Designing a minibinder against a GntR family transcriptional regulator

An exposed isoleucine stands out on one helix of the target, a GntR family transcriptional regulator, with a lysine, an arginine and an aspartate on the next turns. The binder is a 69-residue helical miniprotein. All structures and binding effects described here are predicted by computation, and none has been measured.

Target sequence: MQLYIDNRSGAPIYDQIYSQIKDAILSGQVAEGAALPSIRALAKDLRISVITTKRAYDELENEGFIYTLPGKGCFVAERSTELLREENLRKIESHMQEIRRLANACRLTEQELDDMWRLQKEEAE

Starting binder sequence: SSREERKAAAKRRVRALIEQAKETEDPAEAERLLLEAFDVLDWLNEEGDKDPELRKELFRAVDEYLKNQ

Predicted structure:
């Protein structure tokens, strides 16, 4: 797993670390159960403070993406993709509710909505 | 009960470490104190005492420390 720090970014360094590790887990680049570097090793490799890496790891663990086995290290949680899926499903449901509200305001037919969705599928492909 | 007393003492220690870190002028000492606070909080979590409000307190202190770097 290769991490990089972009000092030109407006995002705090810990947030950059958090986001990159989260994305690596969710993309499958780092497998469930895989070991992560220790916070001290990562801090040394990136030439940043230990508290910065601890801050990122603690947030990842609090959200369920990684876990710690005392004396053994930090590891990718087996349920990490499931947690993201649940979060994205809630977002999808929220967006669908807003789409429904706007469609009702515009009095769109079911066929008109189906046509709009079909167009989106073609653009994504 | 002795286990519950140790947990309560640990929570007081986390808060004391946070306050000491805010009062310390040496950035290296502030970092050490905040890392120790994480260690104590990690012990609390391992003992089954997940305290989201105390974790938020520590996060805010860490974020403030990092802002001044």
């Amino acid at each position: 797993m290769q991490l990089y720090i972009d000092n030109r970014s407006g995002a705090p360094i810990y947030d950059q670390i958090y986001s990159q590790i989260k994305d690596a887990i969710l993309s499958g680049q780092v497998a469930e159960g895989a070991a992560l570097p220790s916070i001290r090793a990562l801090a040394k490799d990136l030439r940043i403070s230990v508290i910065t890496t601890k801050r990122a790891y603690d947030e990842l663990e609090n959200e369920g993406f990684i876990y710690t086995l005392p004396g053994k290290g930090c590891f990718v949680a087996e349920r990490s993709t499931e947690l993201l899926r649940e979060e994205n499903l809630r977002k999808i449901e929220s967006h669908m509710q807003e789409i429904r509200r706007l469609a009702n305001a515009c009095r769109l037919t079911e066929q008109e909505l189906d046509d709009m969705w079909r167009l989106q599928k073609e653009e994504a492909e | 009960s002795s286990r519950e007393e140790r947990k309560a003492a640990a929570k007081r220690r986390v808060r004391a470490l946070i306050e000491q870190a805010k009062e310390t002028e040496d950035p290296a000492e502030a970092e050490r104190l905040l890392l120790e606070a994480f260690d104590v909080l990690d012990w609390l979590n391992e003992e089954g005492d997940k305290d989201p409000e105390l974790r938020k307190e520590l996060f805010r202190a860490v974020d403030e420390y990092l802002k001044n770097q």

That isoleucine, target Ile51, is surrounded by binder Glu31, Leu35 and Phe38 from helix 2, and Val62 and Tyr65 from helix 3. Target Lys54, Arg55 and Asp58 form salt bridges with binder Asp42, Asp63 and Arg55, respectively. Each mutant is built on and compared with the parent, the best design so far.

What does D63P do in binder helix 3?

Result: It is expected to reduce affinity sharply. Binder Asp63 pairs with target Arg55, and the mutant has no reliable bound pose. Proline removes the charge and probably disturbs the helix too.

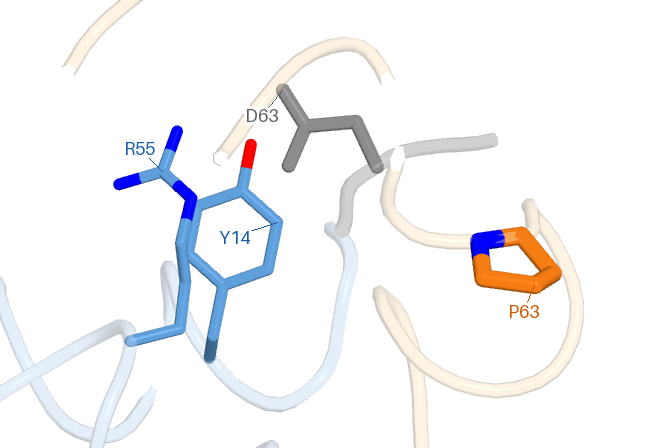
D63P overlaid on the parent's pose near target Tyr14 and Arg55, with the old side chain gray, the new one orange and target residues blue. Throughout, dashed lines are the polar contacts of just the one model drawn; a bond that most other predictions lack is treated as absent in the text.

How does F38Y/R55W/F59D fare?

Result: A large drop in affinity is predicted, and the binder cannot be placed with confidence. In the parent, Phe38 lies against target Ile51, Lys54 and Asp58, and Phe59 against target Arg55 and Asp58. Tryptophan cannot keep binder Arg55's salt bridge to target Asp58, though any of the substitutions could contribute.

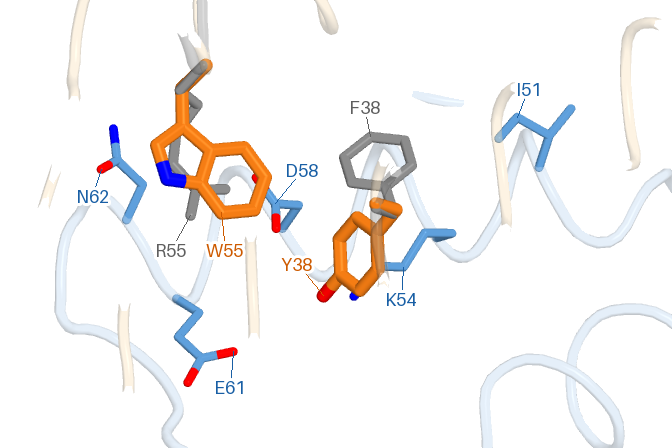
F38Y and R55W overlaid on the parent's pose near target Ile51, Lys54, Asp58, Glu61 and Asn62.

What follows from E31L in helix 2?

Result: This mutant is expected to bind far more weakly, and its pose is uncertain. Binder Glu31 hydrogen-bonds to the backbone of target Val50 and Ile51. Leucine's side chain cannot, which suggests that this spot needs a polar anchor despite its hydrophobic neighbors.

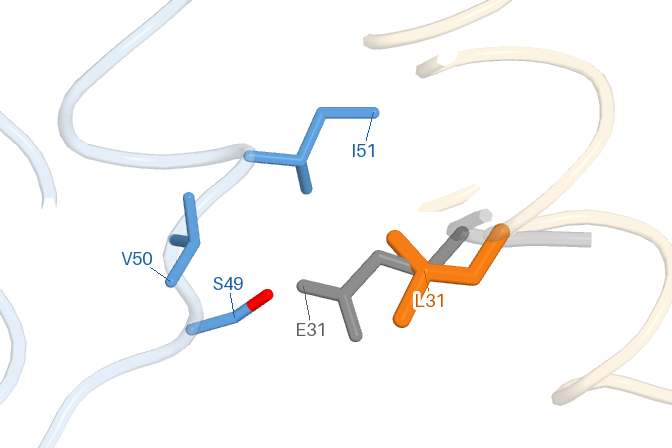
E31L beside target Ser49, Val50 and Ile51.

How does P27Q/F59D/V62I compare with the parent?

Result: Predicted affinity is about the same, so the parent stays. Binder Asp59 trades aromatic packing for a salt bridge to target Arg55, Ile62 keeps valine's contacts with target Ile51 and Arg55, and position 27 makes no lasting contact. Binder Glu31 loses its hold on target Ile51 but hydrogen-bonds to Ser49, so gains and losses may cancel.

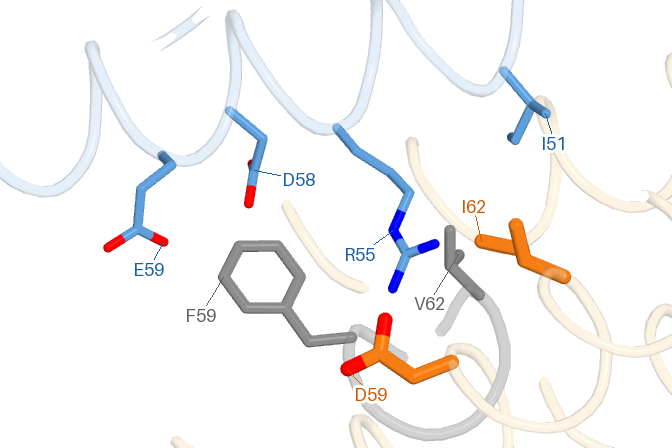
V62I and F59D with target Ile51, Arg55, Asp58 and Glu59.

What is the effect of V62Y in helix 3?

Result: It is expected to reduce affinity greatly, leaving no dependable pose. Binder Val62 fits against target Ile51 and Arg55. Isoleucine keeps those contacts in the previous mutant, so tyrosine is probably too bulky.

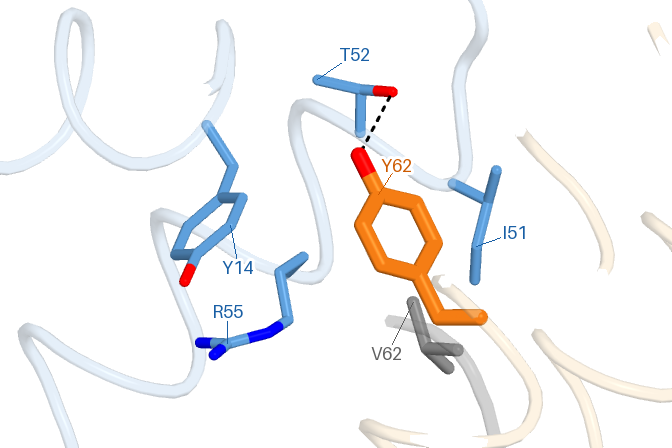
V62Y among target Tyr14, Ile51, Thr52 and Arg55.

What happens with E23A in helix 1?

Result: Affinity is expected to hold steady, and the parent is kept. Neither side chain has a persistent contact with the target.

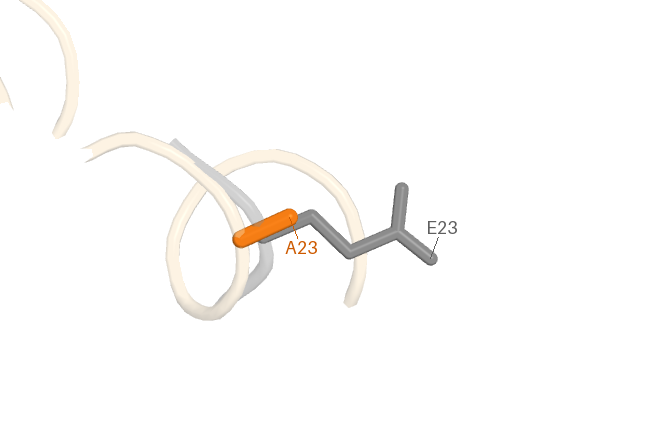
E23A, with no target residue close enough to draw.

Where does L34G/L35F/L66R leave the design?

Result: Predicted affinity falls steeply, with no settled binding mode. Binder Leu35 rests on target Val50, Ile51 and Lys54, while Leu34 and Leu66 only graze the target. Glycine may loosen helix 2 and phenylalanine may crowd the patch, but their effects cannot be separated from the arginine's.

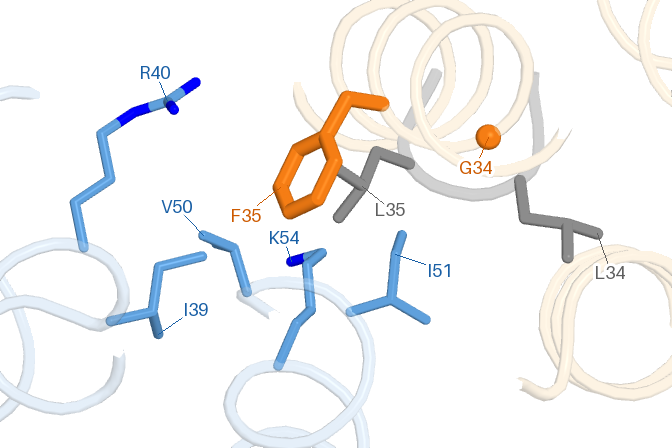
L35F and L34G near target Ile39, Arg40, Val50, Ile51 and Lys54.

What does E46F do in helix 2?

Result: It is expected to enhance affinity, and this mutant becomes the parent. Binder Glu46 only brushes target Pro70, whereas Phe46 packs against Leu69 and Pro70, nonpolar residues that plausibly suit a ring better than a carboxylate. Binder Asp42 also reaches target Thr68, though it nears the like-charged Glu61, and binder Arg55 adds a hydrogen bond to the backbone of target Asp58.

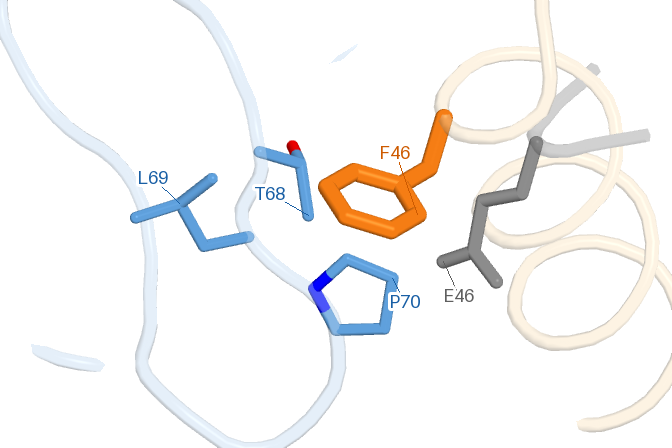
E46F beside target Thr68, Leu69 and Pro70.

How does the new parent respond to E31L/R55P/D63S?

Result: Much weaker binding is predicted, and no trustworthy pose emerges. The mutant lacks the side chains that hold the target's Val50 and Ile51 backbone, Asp58, Asn62 and Arg55, and has a proline in helix 3. E31L is already damaging alone.

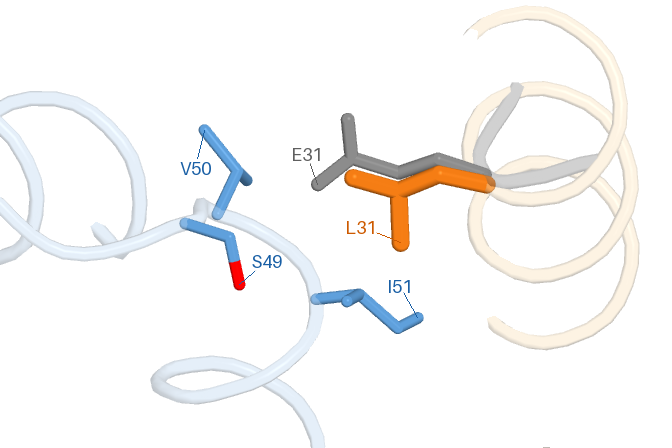
E31L overlaid on the parent's pose near target Ser49, Val50 and Ile51.

What comes of F38Y/D42E/K50S?

Result: Together they are expected to reduce affinity markedly. Binder Tyr38 keeps phenylalanine's contacts and loop position 50 stays off the interface, but Glu42 loses Asp42's salt bridge to target Lys54. Among other losses, binder Phe46 slips off target Leu69. The longer acid may fit poorly, although it is not tested alone.

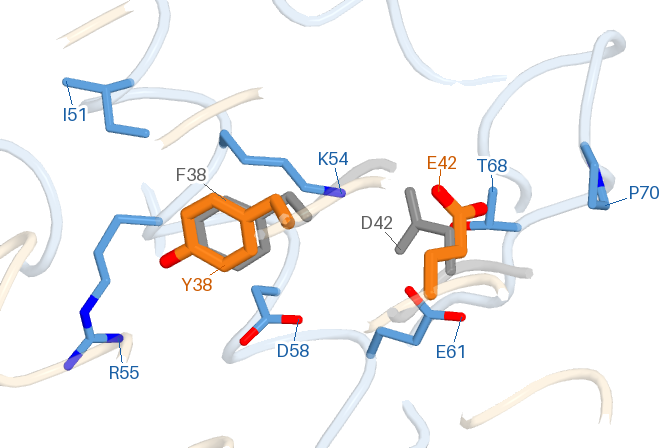
F38Y and D42E with target residues including Ile51, Lys54, Asp58 and Thr68.

How does R3L in helix 1 affect binding?

Result: No real change in affinity is predicted, and the substitution is not carried forward. Binder position 3 has no stable target contact before or after.

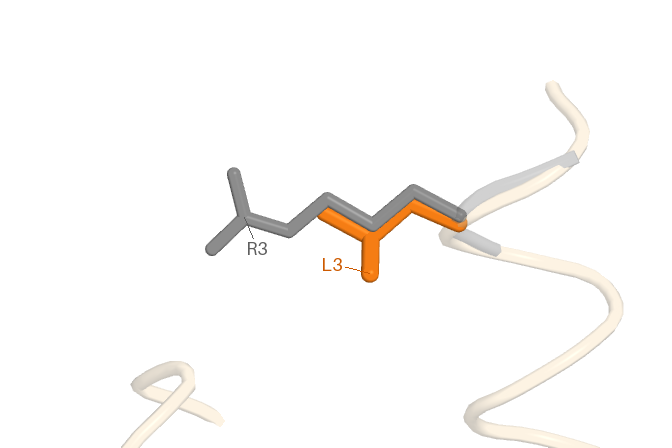
R3L, with no target residue near enough to show.

What happens with L35F/F59D/V62Q?

Result: Expected affinity drops a long way, and the binder's placement becomes unclear. All three parent side chains provide nonpolar packing along the target helix between Val50 and Glu59. F59D appears in an earlier neutral mutant, so crowding at binder position 35 or polarity at 62 may matter more.

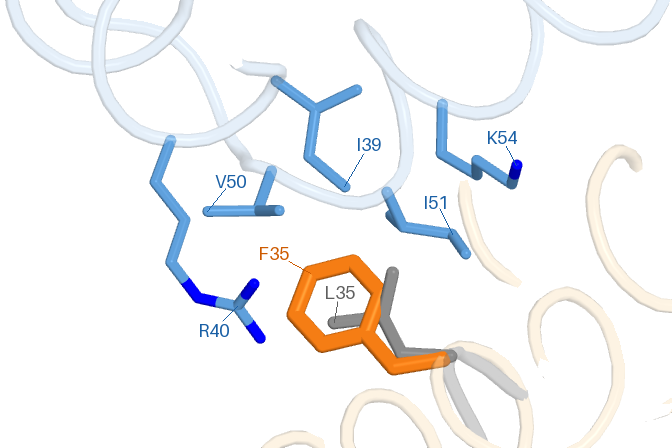
L35F overlaid on the parent's pose near target Ile39, Arg40, Val50, Ile51 and Lys54.

How does E31R/L34P/F46R perform?

Result: It is expected to reduce affinity severely. Binder Arg31 loses the backbone hydrogen bonds to target Val50 and Ile51, and binder Arg46 keeps target Pro70 but loses Leu69. Binder Pro34 gains packing against target Ile51 while Phe38 loses it, perhaps because proline distorts helix 2.

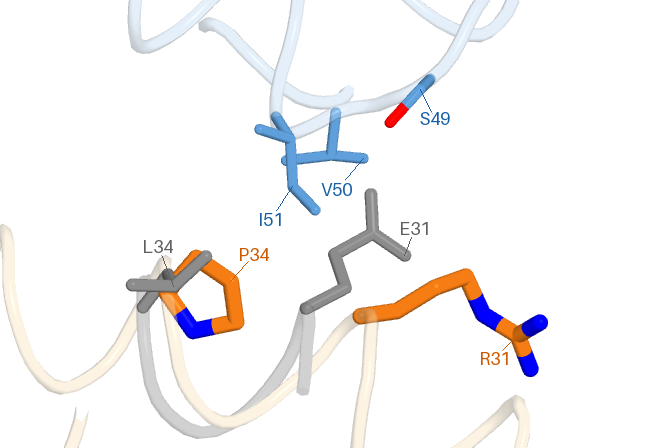
E31R and L34P beside target Ser49, Val50 and Ile51.

What does Y65F change in helix 3?

Result: Predicted affinity hardly moves, and the parent stands. Either ring lies against target Ile51, so the hydroxyl seems dispensable. Binder Asp42 loses its contact with target Thr68 at no evident cost.

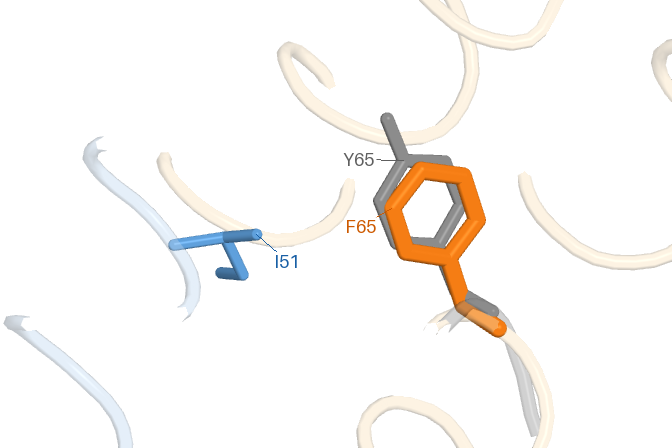
Y65F next to target Ile51.

What is the outcome of E31I/F59D/D63M?

Result: A large loss of affinity is expected, with no convincing bound pose. Binder Ile31 cannot reproduce glutamate's hydrogen bonds, Asp59 removes a packing ring, and Met63 cannot form a salt bridge with target Arg55. Losing both polar anchors is a likely cause.

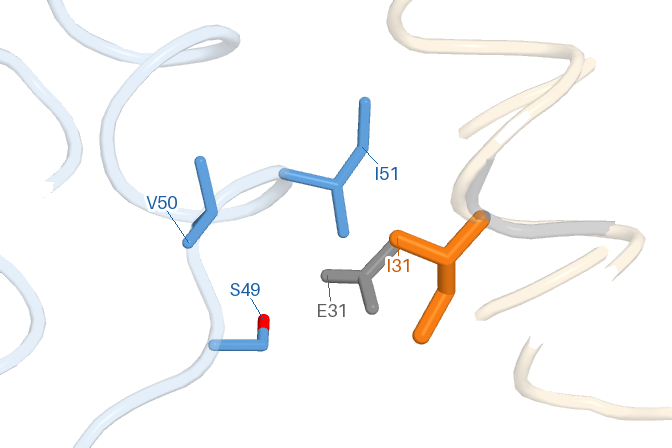
E31I overlaid on the parent's pose near target Ser49, Val50 and Ile51.

How does A16E/F59H/N68Q fare?

Result: It is expected to enhance affinity greatly, and all three substitutions join E46F in the parent. Binder Phe59 only packs against target Arg55, Asp58 and Glu59, whereas His59 hydrogen-bonds to target Arg55 and Asp58 and still rests against that arginine. A polar ring plausibly suits this charged surface better. Binder positions 16 and 68 make no lasting target contact, which points toward F59H, but no mutant isolates it.

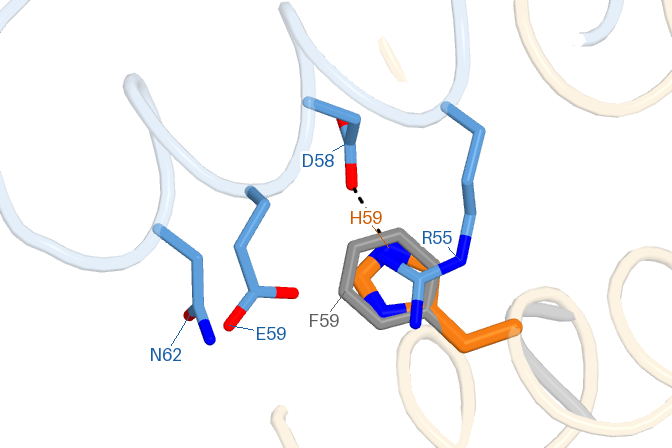
F59H with target Arg55, Asp58, Glu59 and Asn62.

What does H59W do at the same position?

Result: It is expected to reduce affinity, so histidine stays. Binder Trp59 spreads over target Lys54, Arg55 and Asp58 and keeps a hydrogen bond to Asp58, but loses the one to Arg55. Its bulk may also displace helix 2, since binder Glu31 and Phe38 lose contacts with target Ile51, and Leu35 with target Lys54.

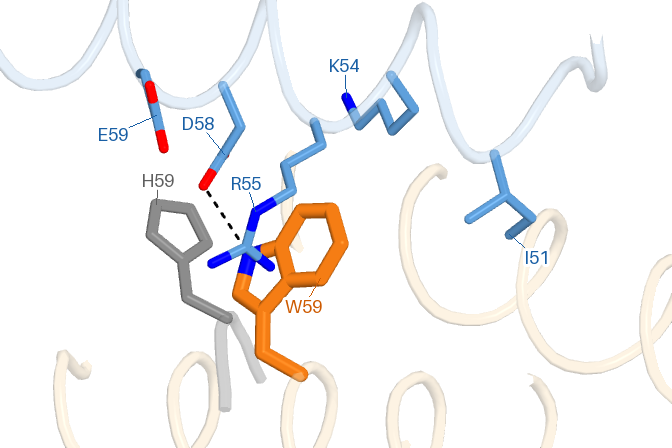
H59W among target Ile51, Lys54, Arg55, Asp58 and Glu59.

What follows from L34V/R55E/L66Y?

Result: Modelled binding is far weaker, and the pose is unresolved. Binder Arg55 pairs with target Asp58 and hydrogen-bonds to Asn62, so glutamate there would probably be repelled. Changing binder Leu34, now packed against target Ile51, or the peripheral Leu66 may add to the loss.

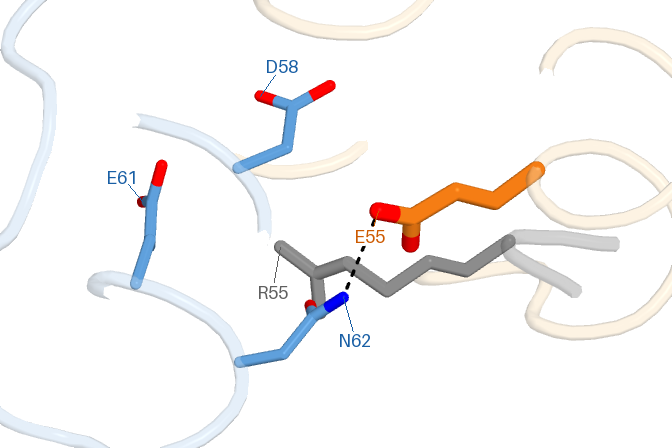
R55E near target Asp58, Glu61 and Asn62.

How does F38L/D42E/R55K compare with the parent?

Result: This set is expected to reduce affinity substantially. Binder Leu38 keeps target Ile51 and Lys54 but no longer reaches Asp58, and binder Lys55 keeps target Asn62 but loses the salt bridge to Asp58. Binder Glu42 retains the bridge to target Lys54 this time, so poorer engagement of Asp58 is a reasonable explanation.

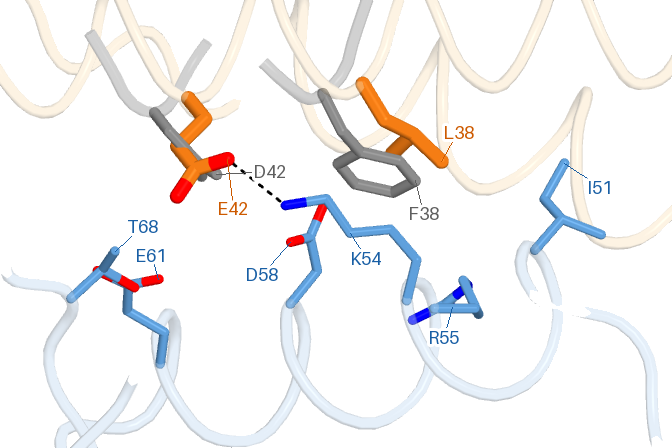
D42E and F38L with target residues including Ile51, Lys54, Asp58 and Glu61.

The best design overall carries A16E/E46F/F59H/N68Q. It is predicted to bind far better than the starting design, and its interface is modelled with confidence.

Final binder sequence: SSREERKAAAKRRVRELIEQAKETEDPAEAERLLLEAFDVLDWLNFEGDKDPELRKELHRAVDEYLKQQ

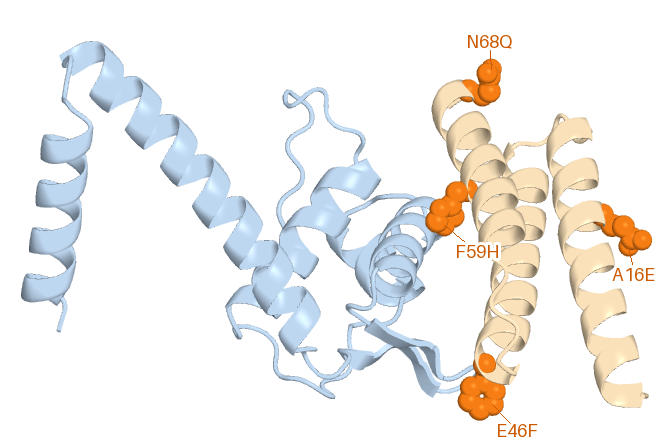
The final complex, with the target pale blue, the binder pale orange and side chains that differ from the start as orange spheres.

The predictions favor a snug nonpolar collar around target Ile51, made by binder Leu34, Leu35, Phe38, a compact branched residue at 62, and tyrosine or phenylalanine at 65. They also favor well-placed polar anchors: binder Glu31 on the backbone of target Val50 and Ile51, and binder Asp42, Arg55 and Asp63 opposite target Lys54, Asp58 and Arg55, respectively. Phenylalanine at binder position 46 extends the interface to target Leu69 and Pro70, and histidine at 59 appears to suit target Arg55 and Asp58. Several of these preferences rest only on combined substitutions.

The predictions disfavor bulky rings such as tryptophan at binder position 59 or tyrosine at 62, proline in the contacting helices, and removal or reversal of the anchoring charges. Even conservative substitutions can be costly when combined at the interface, while the single changes at binder positions 3 and 23, away from the target, make little predicted difference.